Edits to a nanobody directed at a tetratricopeptide repeat protein

The starting design was a nanobody (VHH) modelled against a mostly helical surface of a tetratricopeptide repeat-containing protein from Actinomycetes. All structures and binding effects described here were inferred by computation, and none was observed experimentally.

Target, possibly one domain of the full protein: MLQRQVGNRYWQAHTWDSLGYAHHRLGQQSEAIRCYHHALALWREAAERYYEATTLTHLGDSHRAAGAPGLAQRAWRRALAVLELLGHPDAAQLRDRLHTAPEGLP

Starting design: QVQLQESGGGTVQPGGSLKLSCSAAPERTSSILDMGWFRQAPGQEREFVAGIDWRTGGAYYADSVKGRFTISRDNAMNAVYLQMNSVKAEDTAVYYCAAPVARRLGGTLSTEDYWGQGTQVTVSS

This is the structural model for those sequences.
């Protein structure tokens, strides 16, 4: 394994996620989504399941902002599945988000 | 455009502690995405050490330093710190501060990676 390349890709994945968020905040959702997919590819290569889930959550937020609620729900459910496999406490917060998603509810 | 200035390097005994600092001065149309530390030992390639997500303050670490090093930030000063505890001989290296910065030009973001000049850390028995 090339440890130095893994460490650089780890840094790069975090940076792609941060850039995606910057685009998201500017309303540039197509650019945000592209950034998040770059981060996701790097997370999967590095086997970083928790950070994969955090970026999937961000991806869902951008899909919702882009008017694609089906894609948002898919991204959030994939993030939740990862967090549940990890037994991570963040799963509870994401479950709550899915239950209060914009179509509505109570 | 962005100037990174490191400080705090020096000689420390194995098991000892040292704190590195780095500050940045980005332009008003620029925003720091992350800040962090890399290191390079003689004859080796530069490797990632620790980073921090500038929006959330979330810290992340290379496996080789988890539990021993802590990265932190001061948003007001655009500064990042690396607290090095329980240092080992293999921590000897030049430590570089790094900051990917997003610059808004019109409606477009572009990114540039900025690097400091490095500060030497030597762990000597």

Numbering runs sequentially along each chain, not by an antibody scheme. Target W11 was surrounded by binder D34 (CDR1), F38 and F48 (framework), Y60 (CDR2), and A98 and P100 (CDR3). Binder D34 also hydrogen-bonded to target S18, and binder Y60 reached target Y10 and H14. Further along the helix, binder L33 lay against target S18 and L19, and binder L109 covered target L19, A22, H23 and L26. Each mutant was made from, and compared with, the best binder so far, called the incumbent.

1. The edit L to N at position 33 had a strongly negative predicted effect. The leucine had rested against target S18 and L19, whereas the mutant could not be placed reliably on the target. A polar amide probably substituted poorly for a hydrocarbon side chain beside L19. The starting design remained the incumbent.

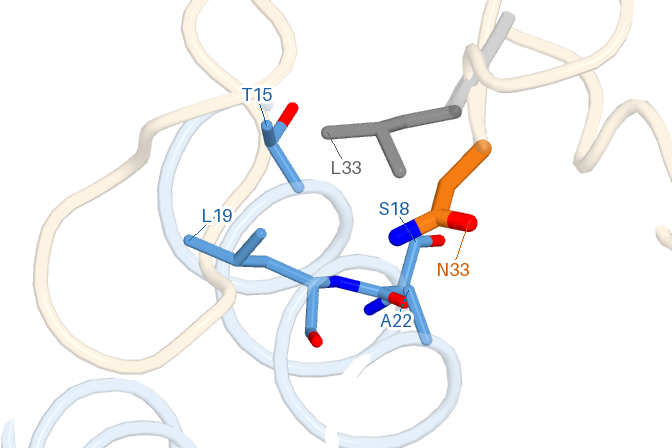
L to N at position 33, overlaid on the earlier pose, with the old side chain in gray, the new in orange, and target T15, S18, L19 and A22 in blue. Here and below, any dashes link polar atoms that lie close in one sampled model; the text goes by what most predictions agree on, which may be fewer bonds.

2. With P to A at position 100, predicted affinity rose. Alanine touched target W11 and T15, as proline had. Elsewhere, binder D113 gained a hydrogen bond to W11, binder D34 gained contact with T15, and binder D53 was no longer near the like-charged target D17. Removing the proline ring may have let CDR3 settle more favorably. This mutant became the incumbent.

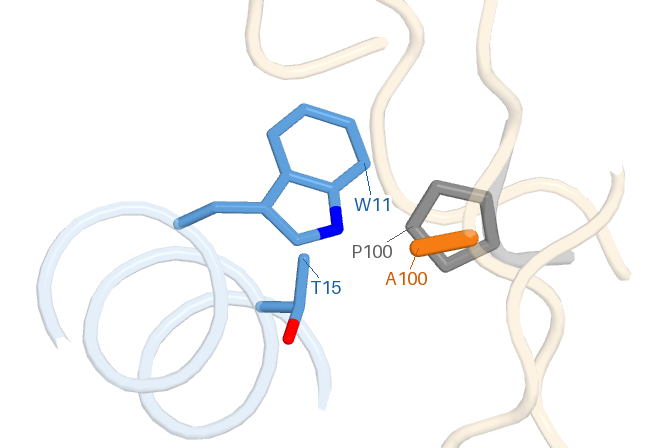
P to A at position 100, with target W11 and T15.

3. Together, R to I at position 28 and T to S at position 111 were predicted to stabilize the complex. Neither residue at binder position 28 made a lasting contact, and S111 only grazed target T15 and L19, where threonine had packed. Binder L109 gained a backbone hydrogen bond to target H23, although binder D53 again approached target D17. A small CDR3 adjustment may have helped, but neither edit was isolated. Both were carried forward.

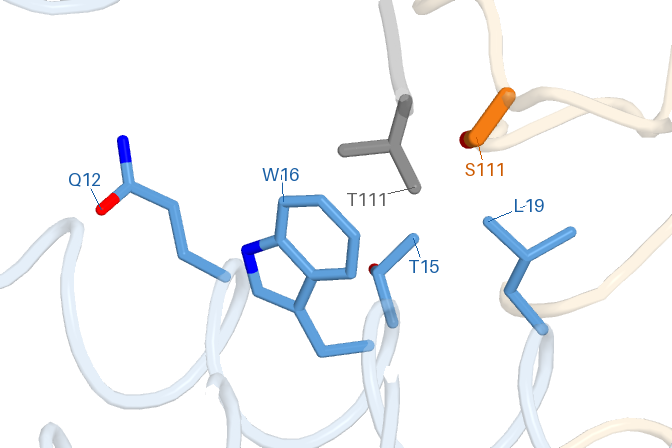
T to S at position 111, with target Q12, T15, W16 and L19.

4. The next mutant combined D to F at position 53 with Y to T at position 60, and predicted affinity fell sharply. No dependable binding arrangement emerged. Removing the negative charge near target D17 might have eased repulsion, but the mutant also lost the tyrosine ring that had met target W11 and H14. Either edit could have been responsible, and neither was kept.

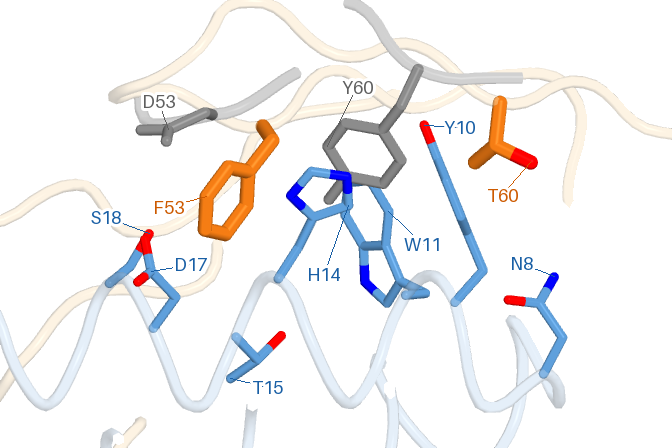
D to F at position 53 and Y to T at position 60, with target Y10, W11, H14 and D17.

5. Changing A to Q at position 100 was predicted to destabilize the complex greatly. Alanine had fitted against target W11 and T15. Glutamine contacted W11 and H14 and hydrogen-bonded to T15 and the W11 backbone, but the binder sat differently. The longer side chain probably did not fit the earlier arrangement, and its new bonds did not compensate. A100 was retained.

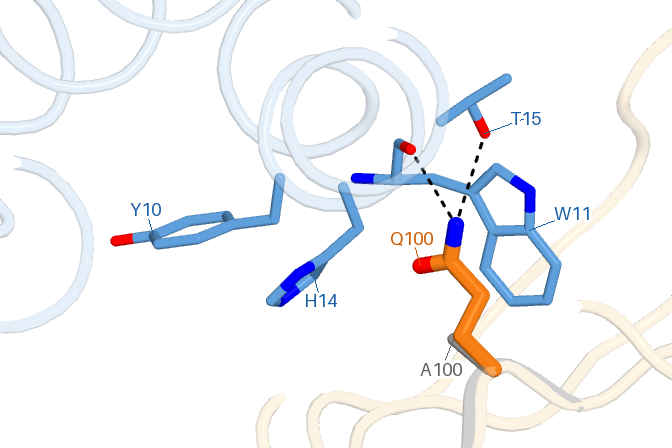
A to Q at position 100, with the old binder overlaid on the new pose, beside target Y10, W11, H14 and T15.

6. For A to R at position 98 with S to T at position 111, the predicted effect was strongly negative. Arginine still contacted target W11, while the restored threonine brushed target T15 and lost serine's faint contact with L19. These small differences did not explain the outcome, although a bulky cation may have been hard to accommodate beside W11. The incumbent was unchanged.

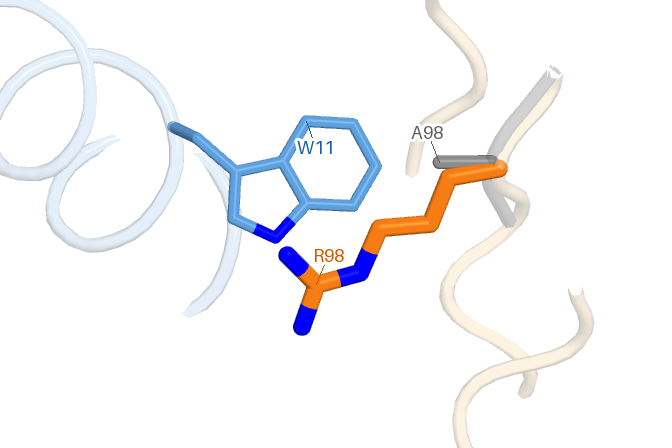
A to R at position 98, with target W11.

7. After D to S at position 34 and S to M at position 110, predicted affinity fell. S34 kept contact with target W11 but lost aspartate's contact with H14 and its hydrogen bond to S18. Methionine, like serine, only skimmed target L19. The shorter reach at position 34 was a plausible cause, though it was not tested alone. Both edits were discarded.

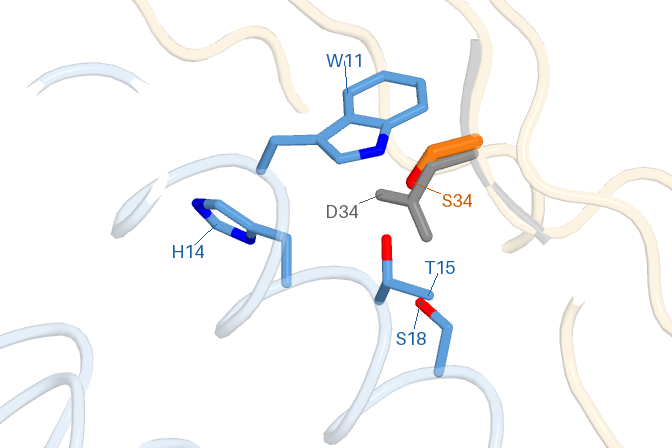
D to S at position 34, with target W11, H14, T15 and S18.

8. The single edit Y to I at position 60 produced a large fall in predicted affinity. Tyrosine had lain against target W11 and H14, whereas isoleucine contacted target Y10 and Y51. Hydrophobicity alone was apparently insufficient, perhaps because a branched side chain could not match a flat ring against tryptophan and histidine. Y60 stayed.

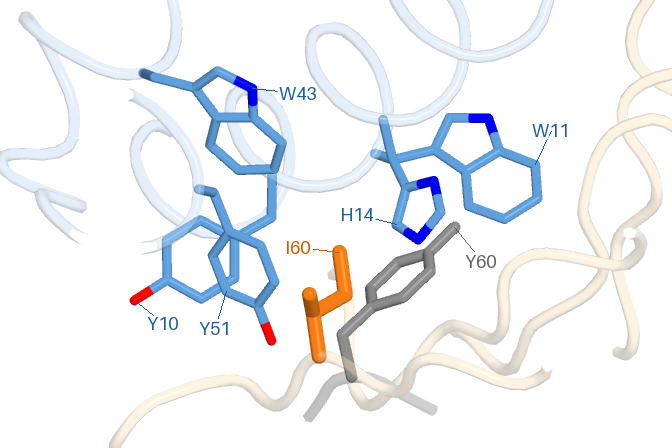
Y to I at position 60, with target Y10, W11, H14 and Y51.

9. The edit G to D at position 58 was predicted to destabilize the complex severely. This CDR2 glycine had no persistent target contact, and the mutant had no reliable placement, so contacts offered no explanation. The loop may have needed a backbone conformation favored by glycine, or tolerated charge poorly at this position. Glycine was kept.

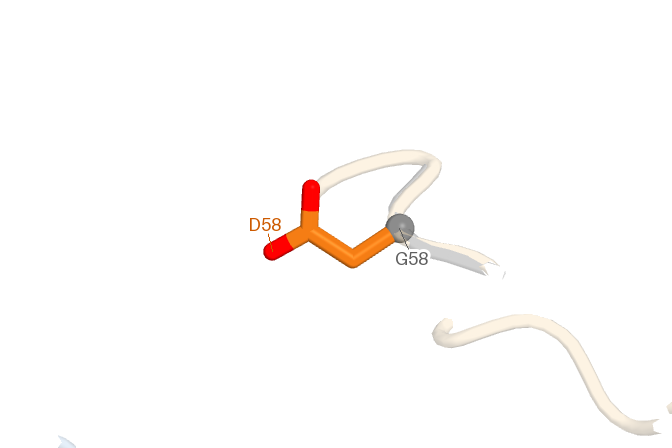
G to D at position 58, overlaid on the earlier pose, with no target residue near enough to be drawn.

10. With D to E at position 113, predicted affinity fell steeply. Aspartate had hydrogen-bonded to target W11, but glutamate bonded to target T15 instead. Binder A100 lost contact with T15 and binder L109 with target L19, while binder F48 gained contact with target N8. In this background, the extra methylene appeared to disturb the seating of CDR3. The mutant was set aside.

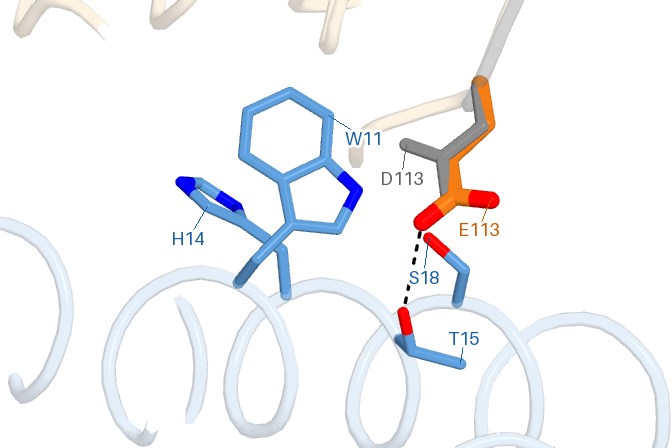
D to E at position 113, with the old binder overlaid on the new pose, beside target W11, H14, T15 and S18.

11. One mutant carried D to G at position 34, D to S at position 53 and S to G at position 110, and its predicted effect was strongly negative. It could not be positioned with confidence. Loss of the D34 side chain, which had engaged target W11, H14 and S18, may have combined with added loop flexibility to outweigh any relief of repulsion near target D17. None of the edits was kept.

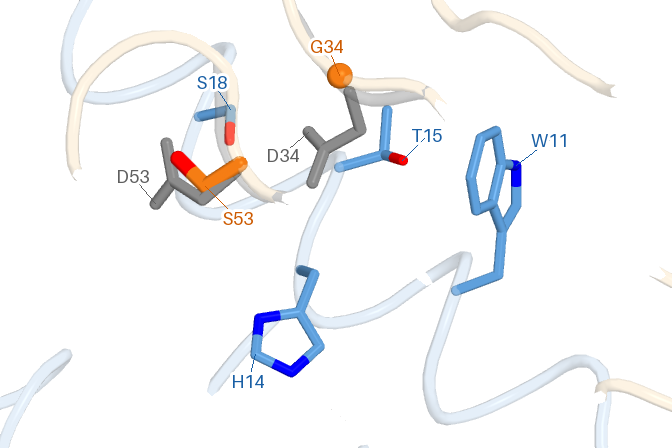
D to G at position 34 and D to S at position 53, overlaid on the earlier pose, with target W11, H14, T15 and S18.

12. Changing G to Y at position 107 left predicted affinity about the same. The incumbent's glycine had lightly touched target Q28, and tyrosine formed a backbone hydrogen bond to it. Glycine had made such a bond in the starting design, suggesting that the ring added little. The incumbent stood.

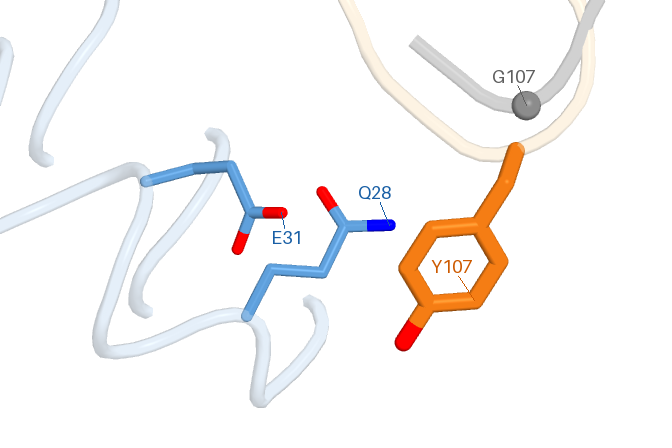
G to Y at position 107, with target Q28 and E31.

13. The pair L to I at position 33 and S to T at position 111 was predicted to destabilize the complex markedly. Isoleucine still met target S18 and L19, and threonine engaged L19 more fully than serine had. Binder L109, however, lost target A22, while binder F38 gained target N8. Branching close to the backbone at either edited position may have shifted the fit. Neither edit was adopted.

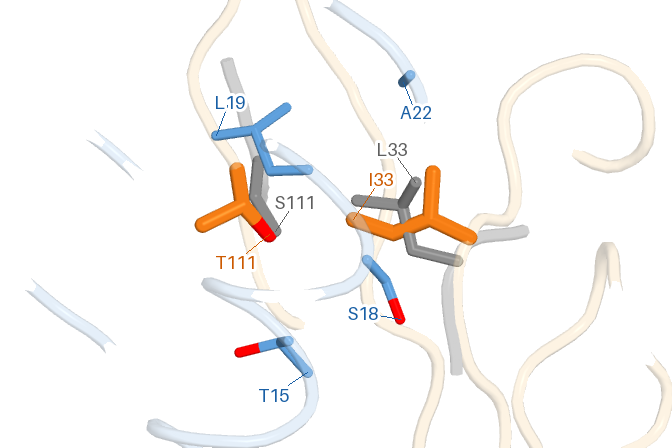
L to I at position 33 and S to T at position 111, with target T15, S18, L19 and A22.

14. With D to Y at position 53, T to D at position 56 and D to E at position 113, the predicted effect was positive. In place of an acid near target D17, Y53 lay against target H14 and hydrogen-bonded to it. Position 56 still made no lasting contact. Binder R55 gained a hydrogen bond to target S18, and binder A100 lost contact with target W11. Unlike in mutant 10, E113 preserved the hydrogen bond to W11, suggesting that its effect depended on context. Y53 offered a plausible explanation for the gain, but was not isolated. All three edits entered the incumbent.

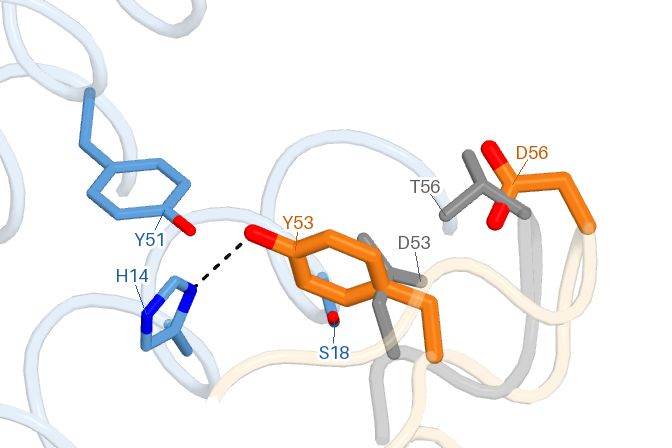
D to Y at position 53 and T to D at position 56, with target H14, S18 and Y51.

15. Combining R to S at position 104 with S to R at position 110 had an essentially neutral predicted effect. Position 104 lost its glancing contacts with target L26 and Q28, and R110 only brushed target L19, as serine had. Both positions seemed peripheral, and the incumbent was retained.

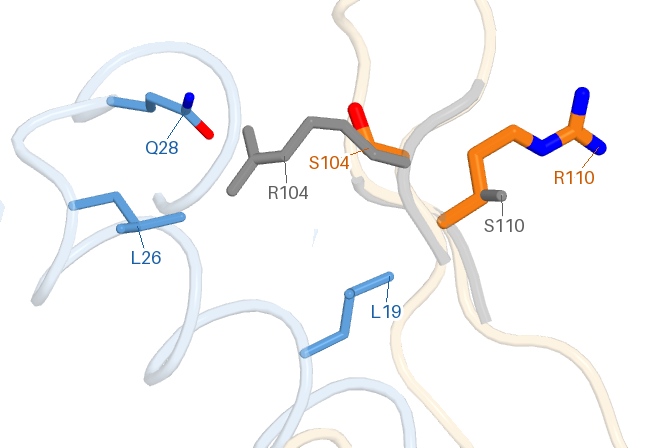
S to R at position 110 and R to S at position 104, with target L19, L26 and Q28.

16. When D to T at position 34 accompanied Y to R at position 60, predicted affinity fell sharply. T34 hydrogen-bonded to target T15 instead of S18. R60 formed a hydrogen bond with target Y10 and a salt bridge with target E48, but gave up tyrosine's contacts with W11 and H14. Binder Y53 lost its hydrogen bond to H14, binder F48 lost Y10, and binder R55 switched from S18 to target H58. The new polar interactions apparently could not replace the old network, and the mutant was discarded.

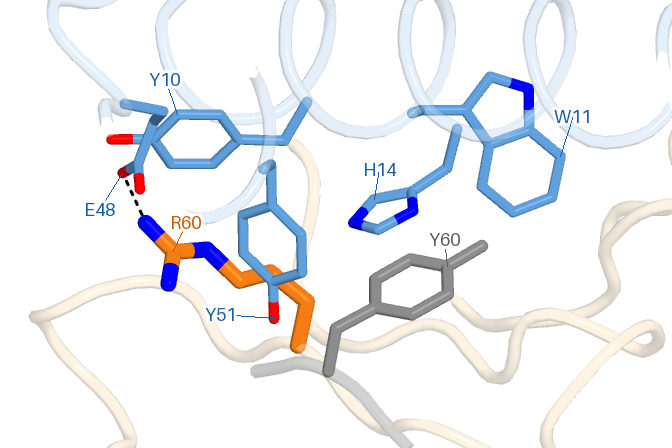
Y to R at position 60, with target Y10, W11, H14 and E48.

17. The edit R to K at position 104 made no appreciable difference to predicted affinity. Arginine had scarcely reached target L26 and Q28, and lysine made no sustained contact, consistent with a side chain that contributed little. R104 was kept.

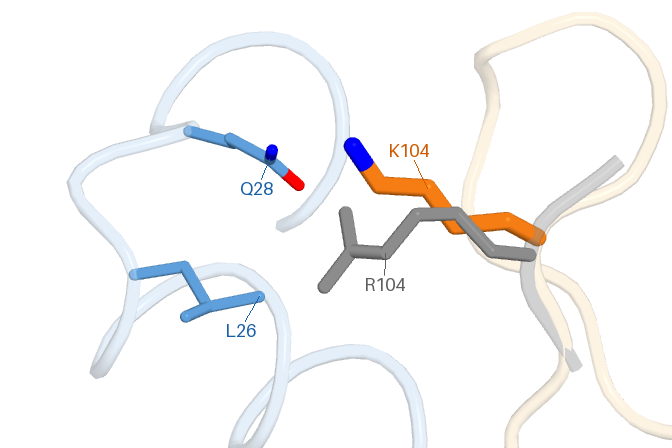
R to K at position 104, with target L26 and Q28.

The best design overall was mutant 14, which had a confidently modelled interface and a strongly positive predicted effect relative to the start. It carried R to I at position 28, D to Y at 53, T to D at 56, P to A at 100, T to S at 111 and D to E at 113.

Final design: QVQLQESGGGTVQPGGSLKLSCSAAPEITSSILDMGWFRQAPGQEREFVAGIYWRDGGAYYADSVKGRFTISRDNAMNAVYLQMNSVKAEDTAVYYCAAAVARRLGGTLSSEEYWGQGTQVTVSS

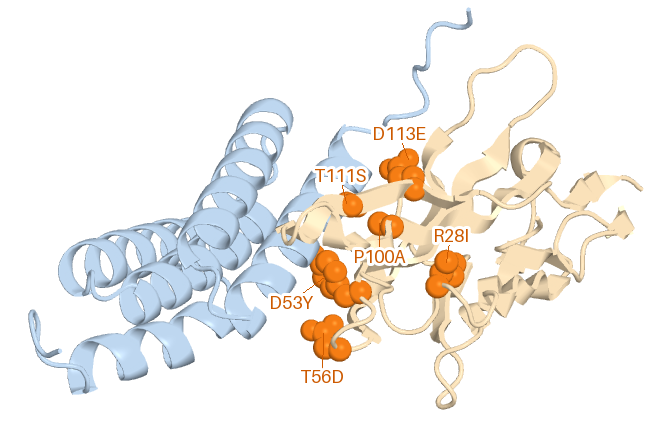
The final complex, with the target in pale blue, the binder in pale orange and the side chains that differ from the start as orange spheres.

Taken together, the predictions favored aromatic side chains against target Y10, W11 and H14, supplied by binder F38, F48, Y53 and Y60. They favored leucines further along the helix, with binder L33 against target S18 and L19 and binder L109 across target L19, A22 and H23. The preferred polar network joined binder D34 and R55 to target S18, R55 to target D17 through a salt bridge, and an acid at binder position 113 to W11. Glutamate served there only alongside the edits at 53 and 56. Small residues were preferred at binder positions 58 (glycine) and 100 (alanine), and less certainly at 98 and 111, which were edited only in combination.

The predictions disfavored removing the ring at binder position 60 or introducing asparagine at 33, aspartate at 58 or glutamine at 100, and every mutant lacking D34 fared worse. The edits tried at 104 and 107, and arginine at 110, offered little. New hydrogen bonds or salt bridges brought no predicted benefit when they came with a displaced binder or the loss of its aromatic packing.